The site considered here posed a problem of mixed chemistry. On the target, a DUF4258 domain-containing protein from unclassified Ignavibacteria, strands rich in aromatic side chains lay among arginines and exposed backbone groups. A binder had to cover nonpolar surface while supplying partners for the polar groups it buried. All structures and binding effects were computed, and none was measured.

Target sequence: MKPIRLSLHAQSYLIKRGFSFAEVESAIRNCEWHLTDQGRYDCRKNFTFEKMWNGVHYSTKQVRPIFVKEENEIVVITVYTYFF

Starting design, an 84-residue minibinder: DEMIRLLRSLSREELRRLFVEYAREEYRRAGGGSNSNDASLSDRQIEHLVDLVAGGAPESTILAAVNAYFDDEFLAFLRAFAAQ

Predicted complex (target, then binder):
Amino acid sequence: MKPIRLSLHAQSYLIKRGFSFAEVESAIRNCEWHLTDQGRYDCRKNFTFEKMWNGVHYSTKQVRPIFVKEENEIVVITVYTYFF
Amino acid sequence: DEMIRLLRSLSREELRRLFVEYAREEYRRAGGGSNSNDASLSDRQIEHLVDLVAGGAPESTILAAVNAYFDDEFLAFLRAFAAQ
């Protein structure tokens, strides 16, 4: 099982986009991977949220890392979060 | 503020189109692929931005939301959109 690393770019969005490393790891390890047309992978995982985000209440947060497979690690290039 | 003046000059429908188009462009640039239906925000997040601007929210509230949802290329896109 390859270790997962957040790039510096992905790390810079932790607070702004409201995801954690644990959520990113859970998505990558437990959800289906899809290959994008730029040769990168993504996956999505929904988490119960039930609280305020930027002044609005949302029930669910979806975490969607964009990542690449390297020889010895998985590198997360960026992470999107969606609130429902 | 230029961003606020431009945003307030747009109708609700123009705002929705603007935010959807940019969310799709931002997703595409991050390596998410060329799928025209994928975006960097959920529909509910888009509607929140539309409601803030069209509903007359304070400038600081609109700026905070734009900065939370979009990267620093948004203003250039808005300028081009408003010039049409």

Each round made substitutions in the binder, starting from the best design so far, and was judged against that design.

## Round 1: position 71

Changing aspartate 71 to glutamate left predicted affinity about steady. This loop aspartate had only grazed the target's Tyr13 and Lys16, whereas the longer glutamate lay against Tyr13 and formed a salt bridge with Arg17. An exposed ion pair may repay little more than the cost of displacing water. The substitution was not kept.

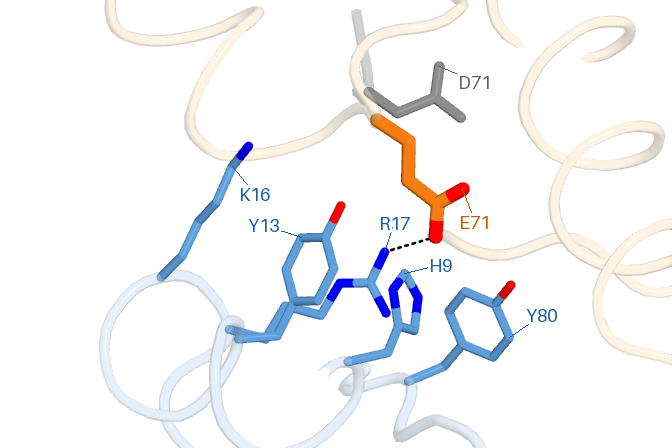
Aspartate 71 (old side chain, gray) to glutamate (new, orange), with target Tyr13, Lys16 and Arg17 in blue. In every panel, a dashed line is a polar contact in that particular model; the text counts only contacts that most of the models share.

## Round 2: positions 32 and 67

The modeled complex suggested that glycine 32 to asparagine, together with asparagine 67 to aspartate, tightened binding. Loop residue Gly32 had scarcely reached the target's Thr36, but asparagine hydrogen-bonded to target Arg40 and Tyr80 and rested on Ile66. In helix 4, Asp67 retained the backbone hydrogen bond to target Lys16, while binder Glu26 and Ala30 lost contacts with Tyr80. The new contacts pointed toward Asn32, although neither substitution was tested alone. Both were carried forward.

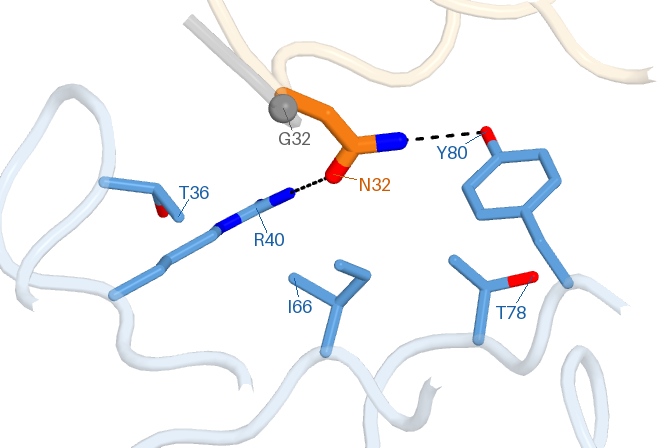
Glycine 32 to asparagine, with target Arg40, Ile66 and Tyr80.

## Round 3: positions 39 and 71

Alanine 39 to serine with aspartate 71 to phenylalanine greatly weakened predicted binding. Loop residue 39 kept its backbone hydrogen bond to target Tyr82. Phe71 spread over target Tyr13, Lys16 and Arg17, and binder Asp67 gained a salt bridge with Lys16. These added contacts did not explain the decline, and the pair was discarded.

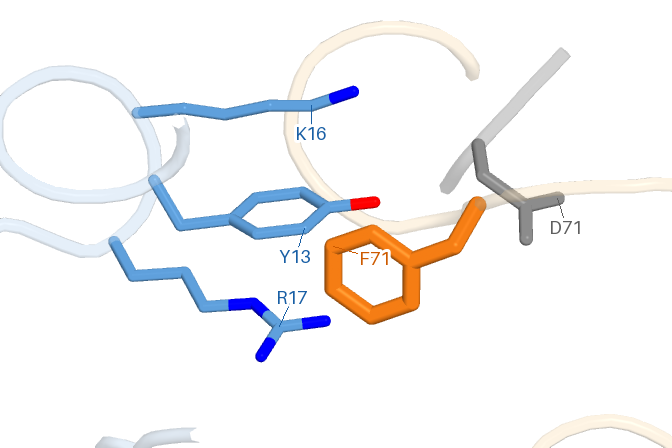
Aspartate 71 to phenylalanine, with target Tyr13, Lys16 and Arg17.

## Round 4: positions 39 and 44

With alanine 39 to serine and arginine 44 to glutamine, predicted affinity fell sharply. Ser39 again preserved the bond to target Tyr82. In helix 3, the arginine had lain against target Tyr58 and Phe84, but the shorter glutamine reached only Phe84. Binder Ser42 also left Phe84, and Ala30 lost its backbone bond to target Arg40. Reduced aromatic coverage was a plausible cause, but so was Ser39, which this round shared with the previous one. Neither was kept.

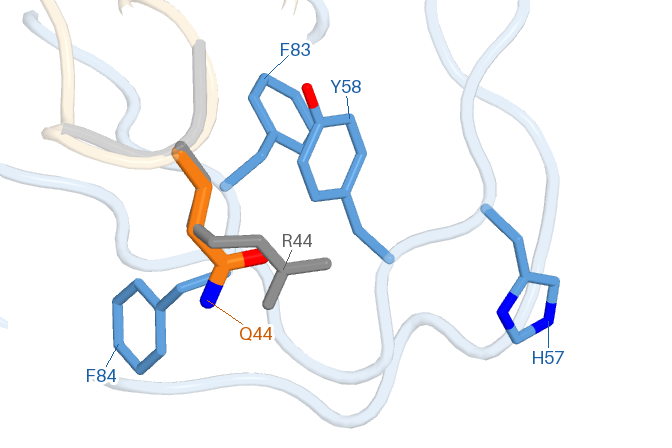
Arginine 44 to glutamine, with target Tyr58 and Phe84.

## Round 5: position 45

Modeling indicated that glutamine 45 to glutamate loosened binding severely. The helix 3 glutamine had rested on target Phe83 and hydrogen-bonded to its backbone, whereas the variant could not be placed with confidence. Glutamate has nearly the same shape but is charged and cannot donate a hydrogen bond, so the neutral amide probably mattered. Gln45 stayed.

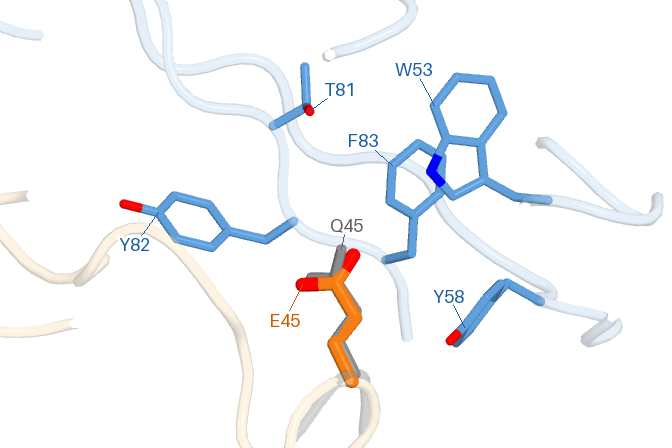
Glutamine 45 to glutamate, overlaid on the earlier design's pose, with target Tyr82 and Phe83.

## Round 6: position 32

Asparagine 32 to aspartate was predicted to weaken binding greatly. Aspartate still touched target Ile66, hydrogen-bonded to Tyr80 and now packed against it, and turned the Arg40 hydrogen bond into a salt bridge. The contacts alone therefore gave no warning. Partly burying a charge beside Ile66 may have cost more than the ion pair returned. Asn32 stayed.

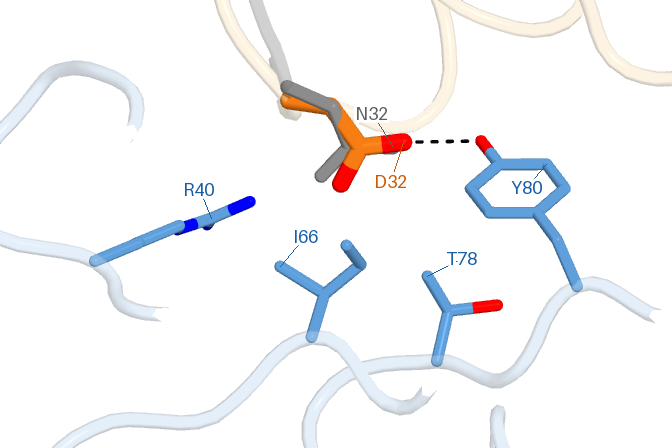
Asparagine 32 to aspartate, with target Arg40, Ile66 and Tyr80.

## Round 7: position 32

When the binder was modified by asparagine 32 to leucine, its computed affinity dropped steeply, and no reliable binding arrangement emerged. Leucine is similar in size but cannot reproduce the hydrogen bonds to target Arg40 and Tyr80. Taken with the aspartate result, this implied a preference for a polar but uncharged group. Leucine was rejected.

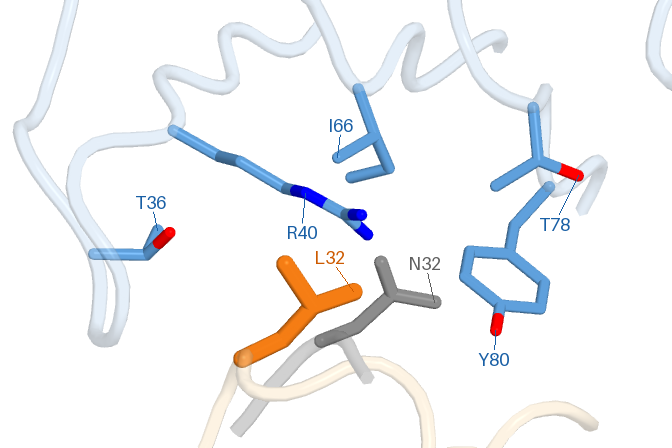
Asparagine 32 to leucine, with target Arg40, Ile66 and Tyr80.

## Round 8: position 30

In the modeled complex, alanine 30 to serine made essentially no difference to binding. This helix 2 residue kept its backbone bond to target Arg40 and added a hydrogen bond to Tyr80. The hydroxyl may simply have exchanged water for an equivalent partner. The substitution was not kept.

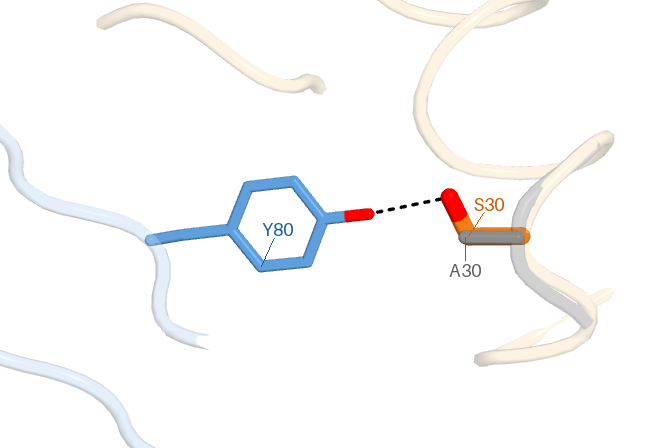
Alanine 30 to serine, with target Tyr80.

## Round 9: position 45

Glutamine 45 to leucine greatly weakened predicted binding and left the binder's placement uncertain. Leucine might suit the ring of target Phe83, but it offers nothing to that residue's backbone. Like glutamate, it lacked a side-chain donor, supporting the inference that the hydrogen bond mattered. Gln45 again stayed.

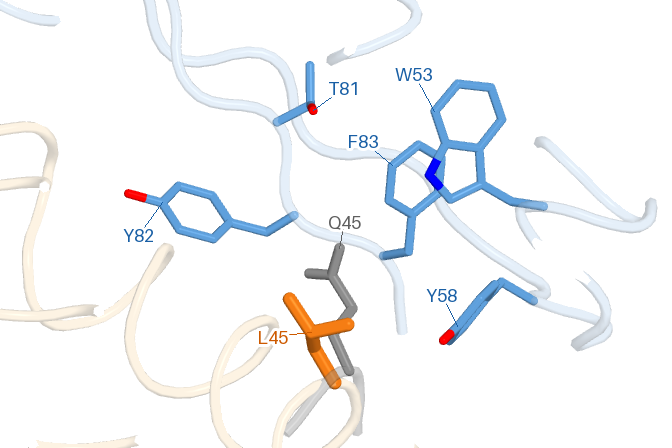
Glutamine 45 to leucine, overlaid on the earlier design's pose, with target Tyr82 and Phe83.

## Round 10: position 69

Through tyrosine 69 to glutamate, the binder's predicted affinity rose. The helix 4 tyrosine had merely leaned on Asn54 in a target loop, whereas glutamate hydrogen-bonded to it. Binder Arg44 also gained a hydrogen bond to the backbone of target Phe84. An acceptor probably suited the Asn54 amide better than a bulky ring did. Glu69 was carried forward.

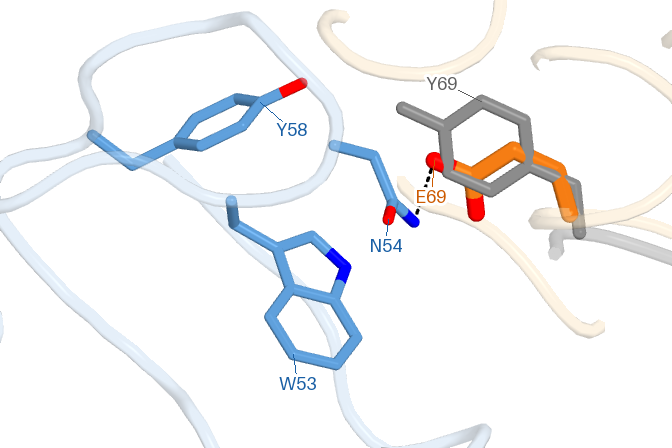
Tyrosine 69 to glutamate, with target Trp53, Asn54 and Tyr58.

## Round 11: position 42

The model suggested that serine 42 to proline loosened binding. This loop serine had hydrogen-bonded to the backbone of target Phe83 and touched Phe84. Proline contacted Tyr82 and Phe84 but, having neither hydroxyl nor backbone NH, lost the bond. Neighboring contacts shifted: some formed, but binder Ala39, Ser40 and Arg44 lost links to target Tyr82, Tyr80 and Phe84, respectively. Extra packing apparently could not replace this network, and Ser42 stayed.

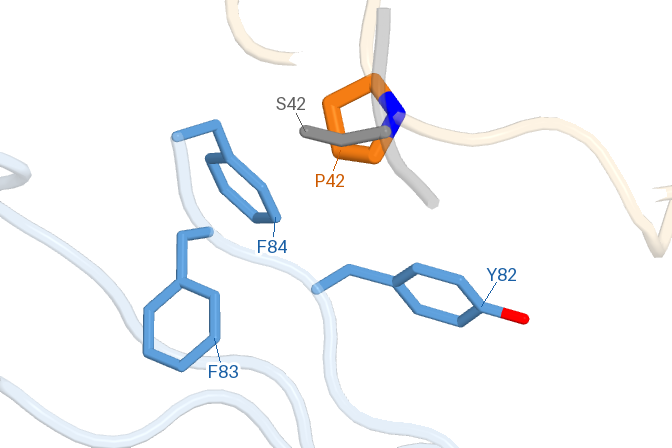
Serine 42 to proline, with target Tyr82, Phe83 and Phe84.

## Round 12: position 31

Glycine 31 to leucine left predicted binding roughly unchanged. The loop glycine's backbone bond to target Arg40 gave way to packing on Thr36 and Ile66. Binder Tyr27 switched its hydrogen bond from target Arg64 to Asp42, and binder Asn32 lost its bond to Tyr80. Gains and losses seemed to cancel, and leucine was not kept.

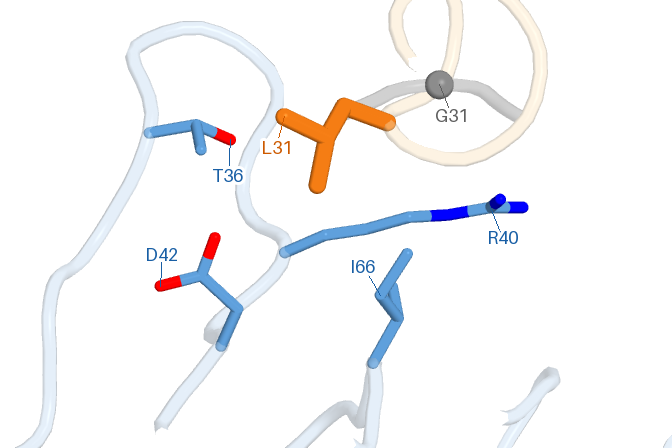
Glycine 31 to leucine, with the old binder overlaid on the new pose beside target Thr36, Arg40 and Ile66.

## Round 13: position 68

With alanine 68 to glutamate, computed affinity fell sharply. Both side chains sat against target Asn54 from helix 4, so the contacts left the result unexplained. Unlike Glu69, this glutamate found no hydrogen bond, and an unpartnered charge between binder Asp67 and Glu69 may have been costly. Ala68 stayed.

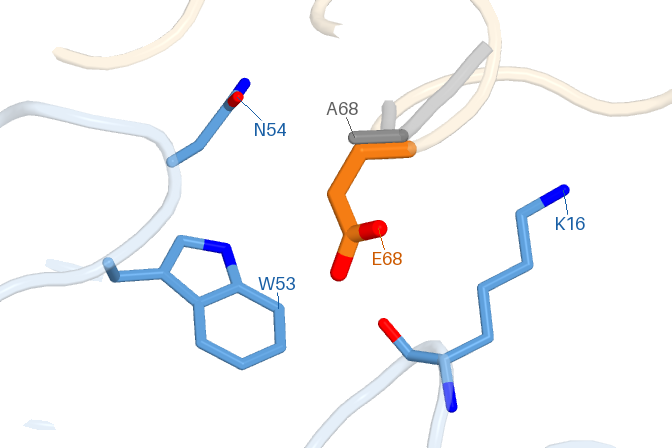
Alanine 68 to glutamate, with target Lys16, Trp53 and Asn54.

## Round 14: position 48

The modeled complex indicated that histidine 48 to tyrosine loosened binding. Either ring rested on target Val56, but with tyrosine, binder Arg44 lost its bond to the Phe84 backbone. The larger ring may have nudged helix 3, which carries both binder residues. His48 stayed.

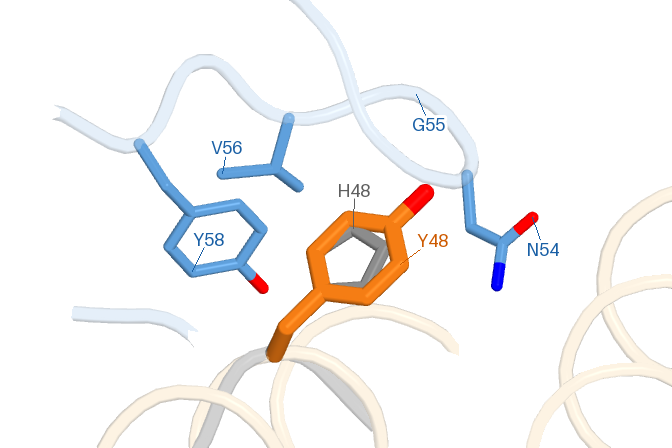
Histidine 48 to tyrosine, with target Asn54, Val56 and Tyr58.

## Round 15: position 27

Tyrosine 27 to leucine strengthened predicted binding. The helix 2 tyrosine had hydrogen-bonded to target Arg64 and packed against Arg64 and Tyr80, while leucine kept only the Tyr80 contact. The adjoining binder loop, however, gained backbone hydrogen bonds, from Gly31 to target Thr36 and Gln38 and from Asn32 to Arg64. The smaller side chain probably let that loop settle closer. Leu27 was carried forward.

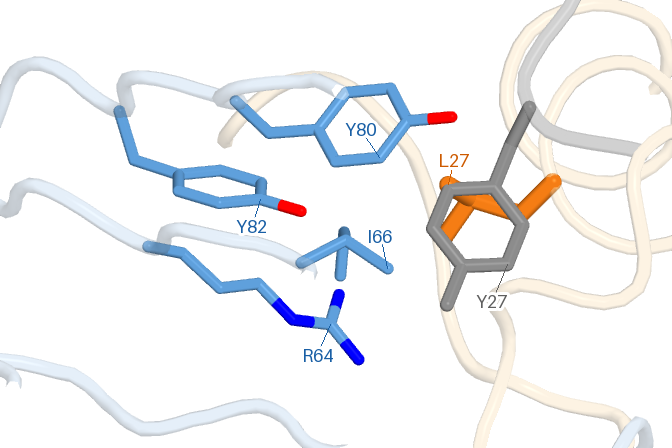
Tyrosine 27 to leucine, with target Arg64, Ile66 and Tyr80.

## Round 16: position 31

After glycine 31 to glutamine, predicted affinity fell. Glutamine touched target Thr36 and Ile66 and hydrogen-bonded to Asp42, but glycine's backbone bonds to Thr36 and Gln38 disappeared. Binder Asn32 also lost target Arg40, Arg64 and Ile66. Leucine had been tolerated here while Tyr27 was present, so a side chain may have become costlier once the loop had settled. Gly31 stayed.

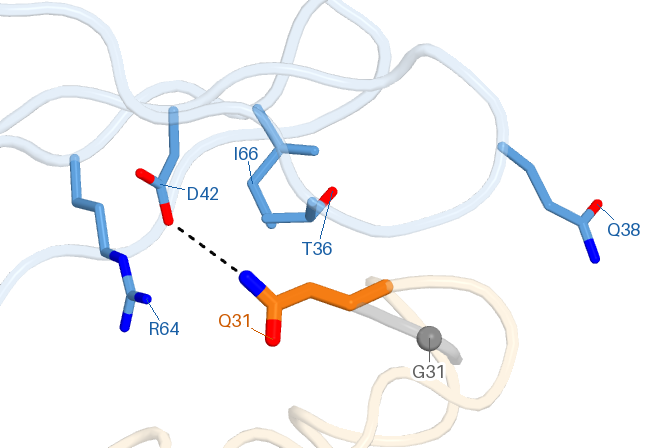
Glycine 31 to glutamine, with target Thr36, Gln38, Asp42 and Ile66.

## Round 17: positions 32 and 44

Modeling suggested that asparagine 32 to glycine with arginine 44 to alanine loosened binding. Gly32 gave up the bonds to target Arg40, Arg64 and Tyr80 and only brushed Thr36 and Ile66. Ala44 lost the bonds to the target's His57 and Phe84 backbones, along with most aromatic packing. Either loss could have been responsible, and neither substitution was kept.

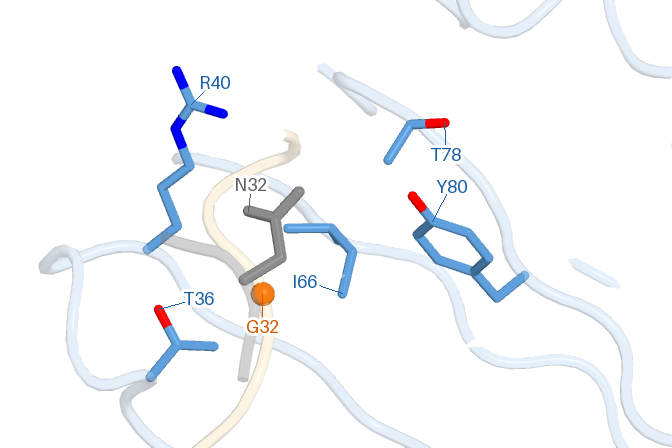
Asparagine 32 to glycine, with target Arg40, Ile66 and Tyr80.

## Round 18: position 70

Phenylalanine 70 to tryptophan greatly weakened predicted binding. This loop residue met target Lys16 only through its backbone, and that bond survived. Farther away, binder Gly31 and Arg44 lost bonds to target Gln38 and Phe84, while Ala65 gained one to Asn54. The larger ring may have disturbed the binder's own packing, although the contacts could not establish this. Phe70 stayed.

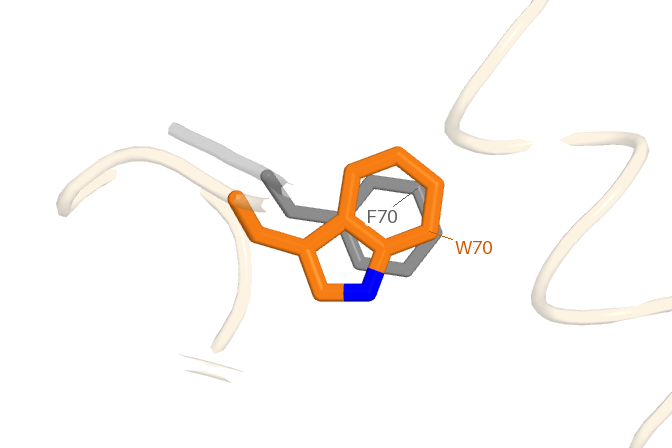
Phenylalanine 70 to tryptophan, with no target residue near enough to be drawn.

## Round 19: positions 29 and 44

With arginine 29 to valine and arginine 44 to asparagine, computed affinity fell. Position 29, in helix 2, had no lasting target contact in either form. Asn44 only skimmed target Tyr58, Phe83 and Phe84, losing arginine's packing and its bonds to the His57 and Phe84 backbones. Insufficient reach was a likely cause, though valine, a poorer helix former, could have contributed. Neither was kept.

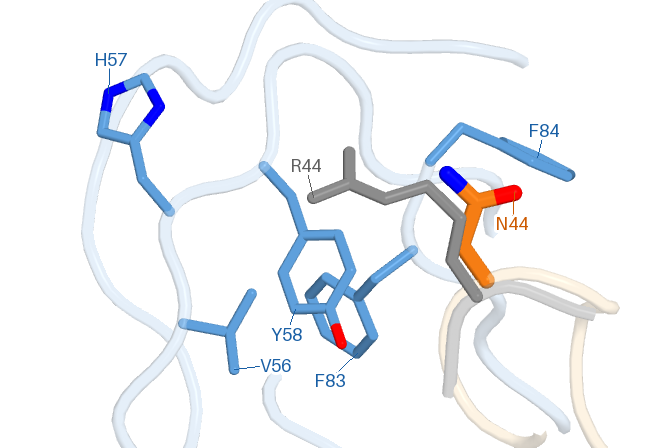
Arginine 44 to asparagine, with target His57, Tyr58, Phe83 and Phe84.

## What the predictions favored

The best design overall came from round 15 and carried Leu27, Asn32, Asp67 and Glu69. It was predicted to bind far better than the starting design, with a confidently modeled interface.

Final design: DEMIRLLRSLSREELRRLFVEYAREELRRAGNGSNSNDASLSDRQIEHLVDLVAGGAPESTILAAVDAEFDDEFLAFLRAFAAQ

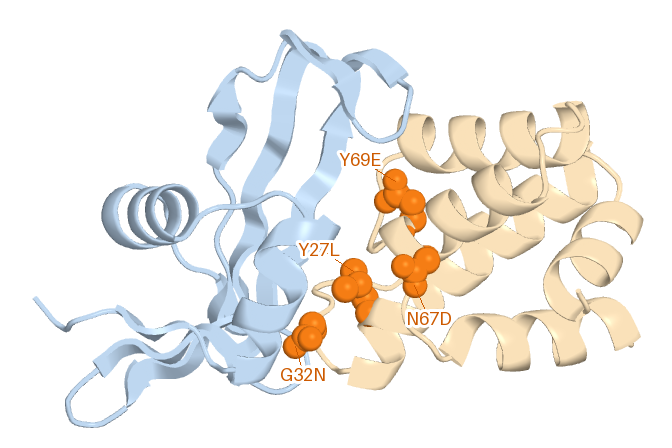
The final complex, with the target pale blue, the binder pale orange and side chains differing from the start as orange spheres.

Around the target's Arg40, Ile66 and Tyr80, the predictions favored a close-fitting binder loop, with a moderately sized hydrophobic residue at 27, glycine at 31 and a neutral amide at 32. Binder Asp38 paired with target Arg44 and Arg64, although it was never varied.

Along the target's Tyr82 to Phe84, they favored side chains that both packed on rings and hydrogen-bonded to backbone: Ser42, Gln45 and probably the long Arg44, which was only replaced alongside other substitutions. Nearby, histidine at 48 suited target Val56 better than tyrosine, and target Asn54 was best met by a small residue at 68 and an acceptor at 69.

The predictions disfavored acidic or purely nonpolar replacements for the amides at 32 and 45, proline at 42, glutamate at 68 and larger rings at 48 and 70. Serine at 39 remained suspect. Extra contacts at 30 and 71 brought no predicted benefit, so new contacts were worth less than preserving the close fit and hydrogen bonds of the central interface.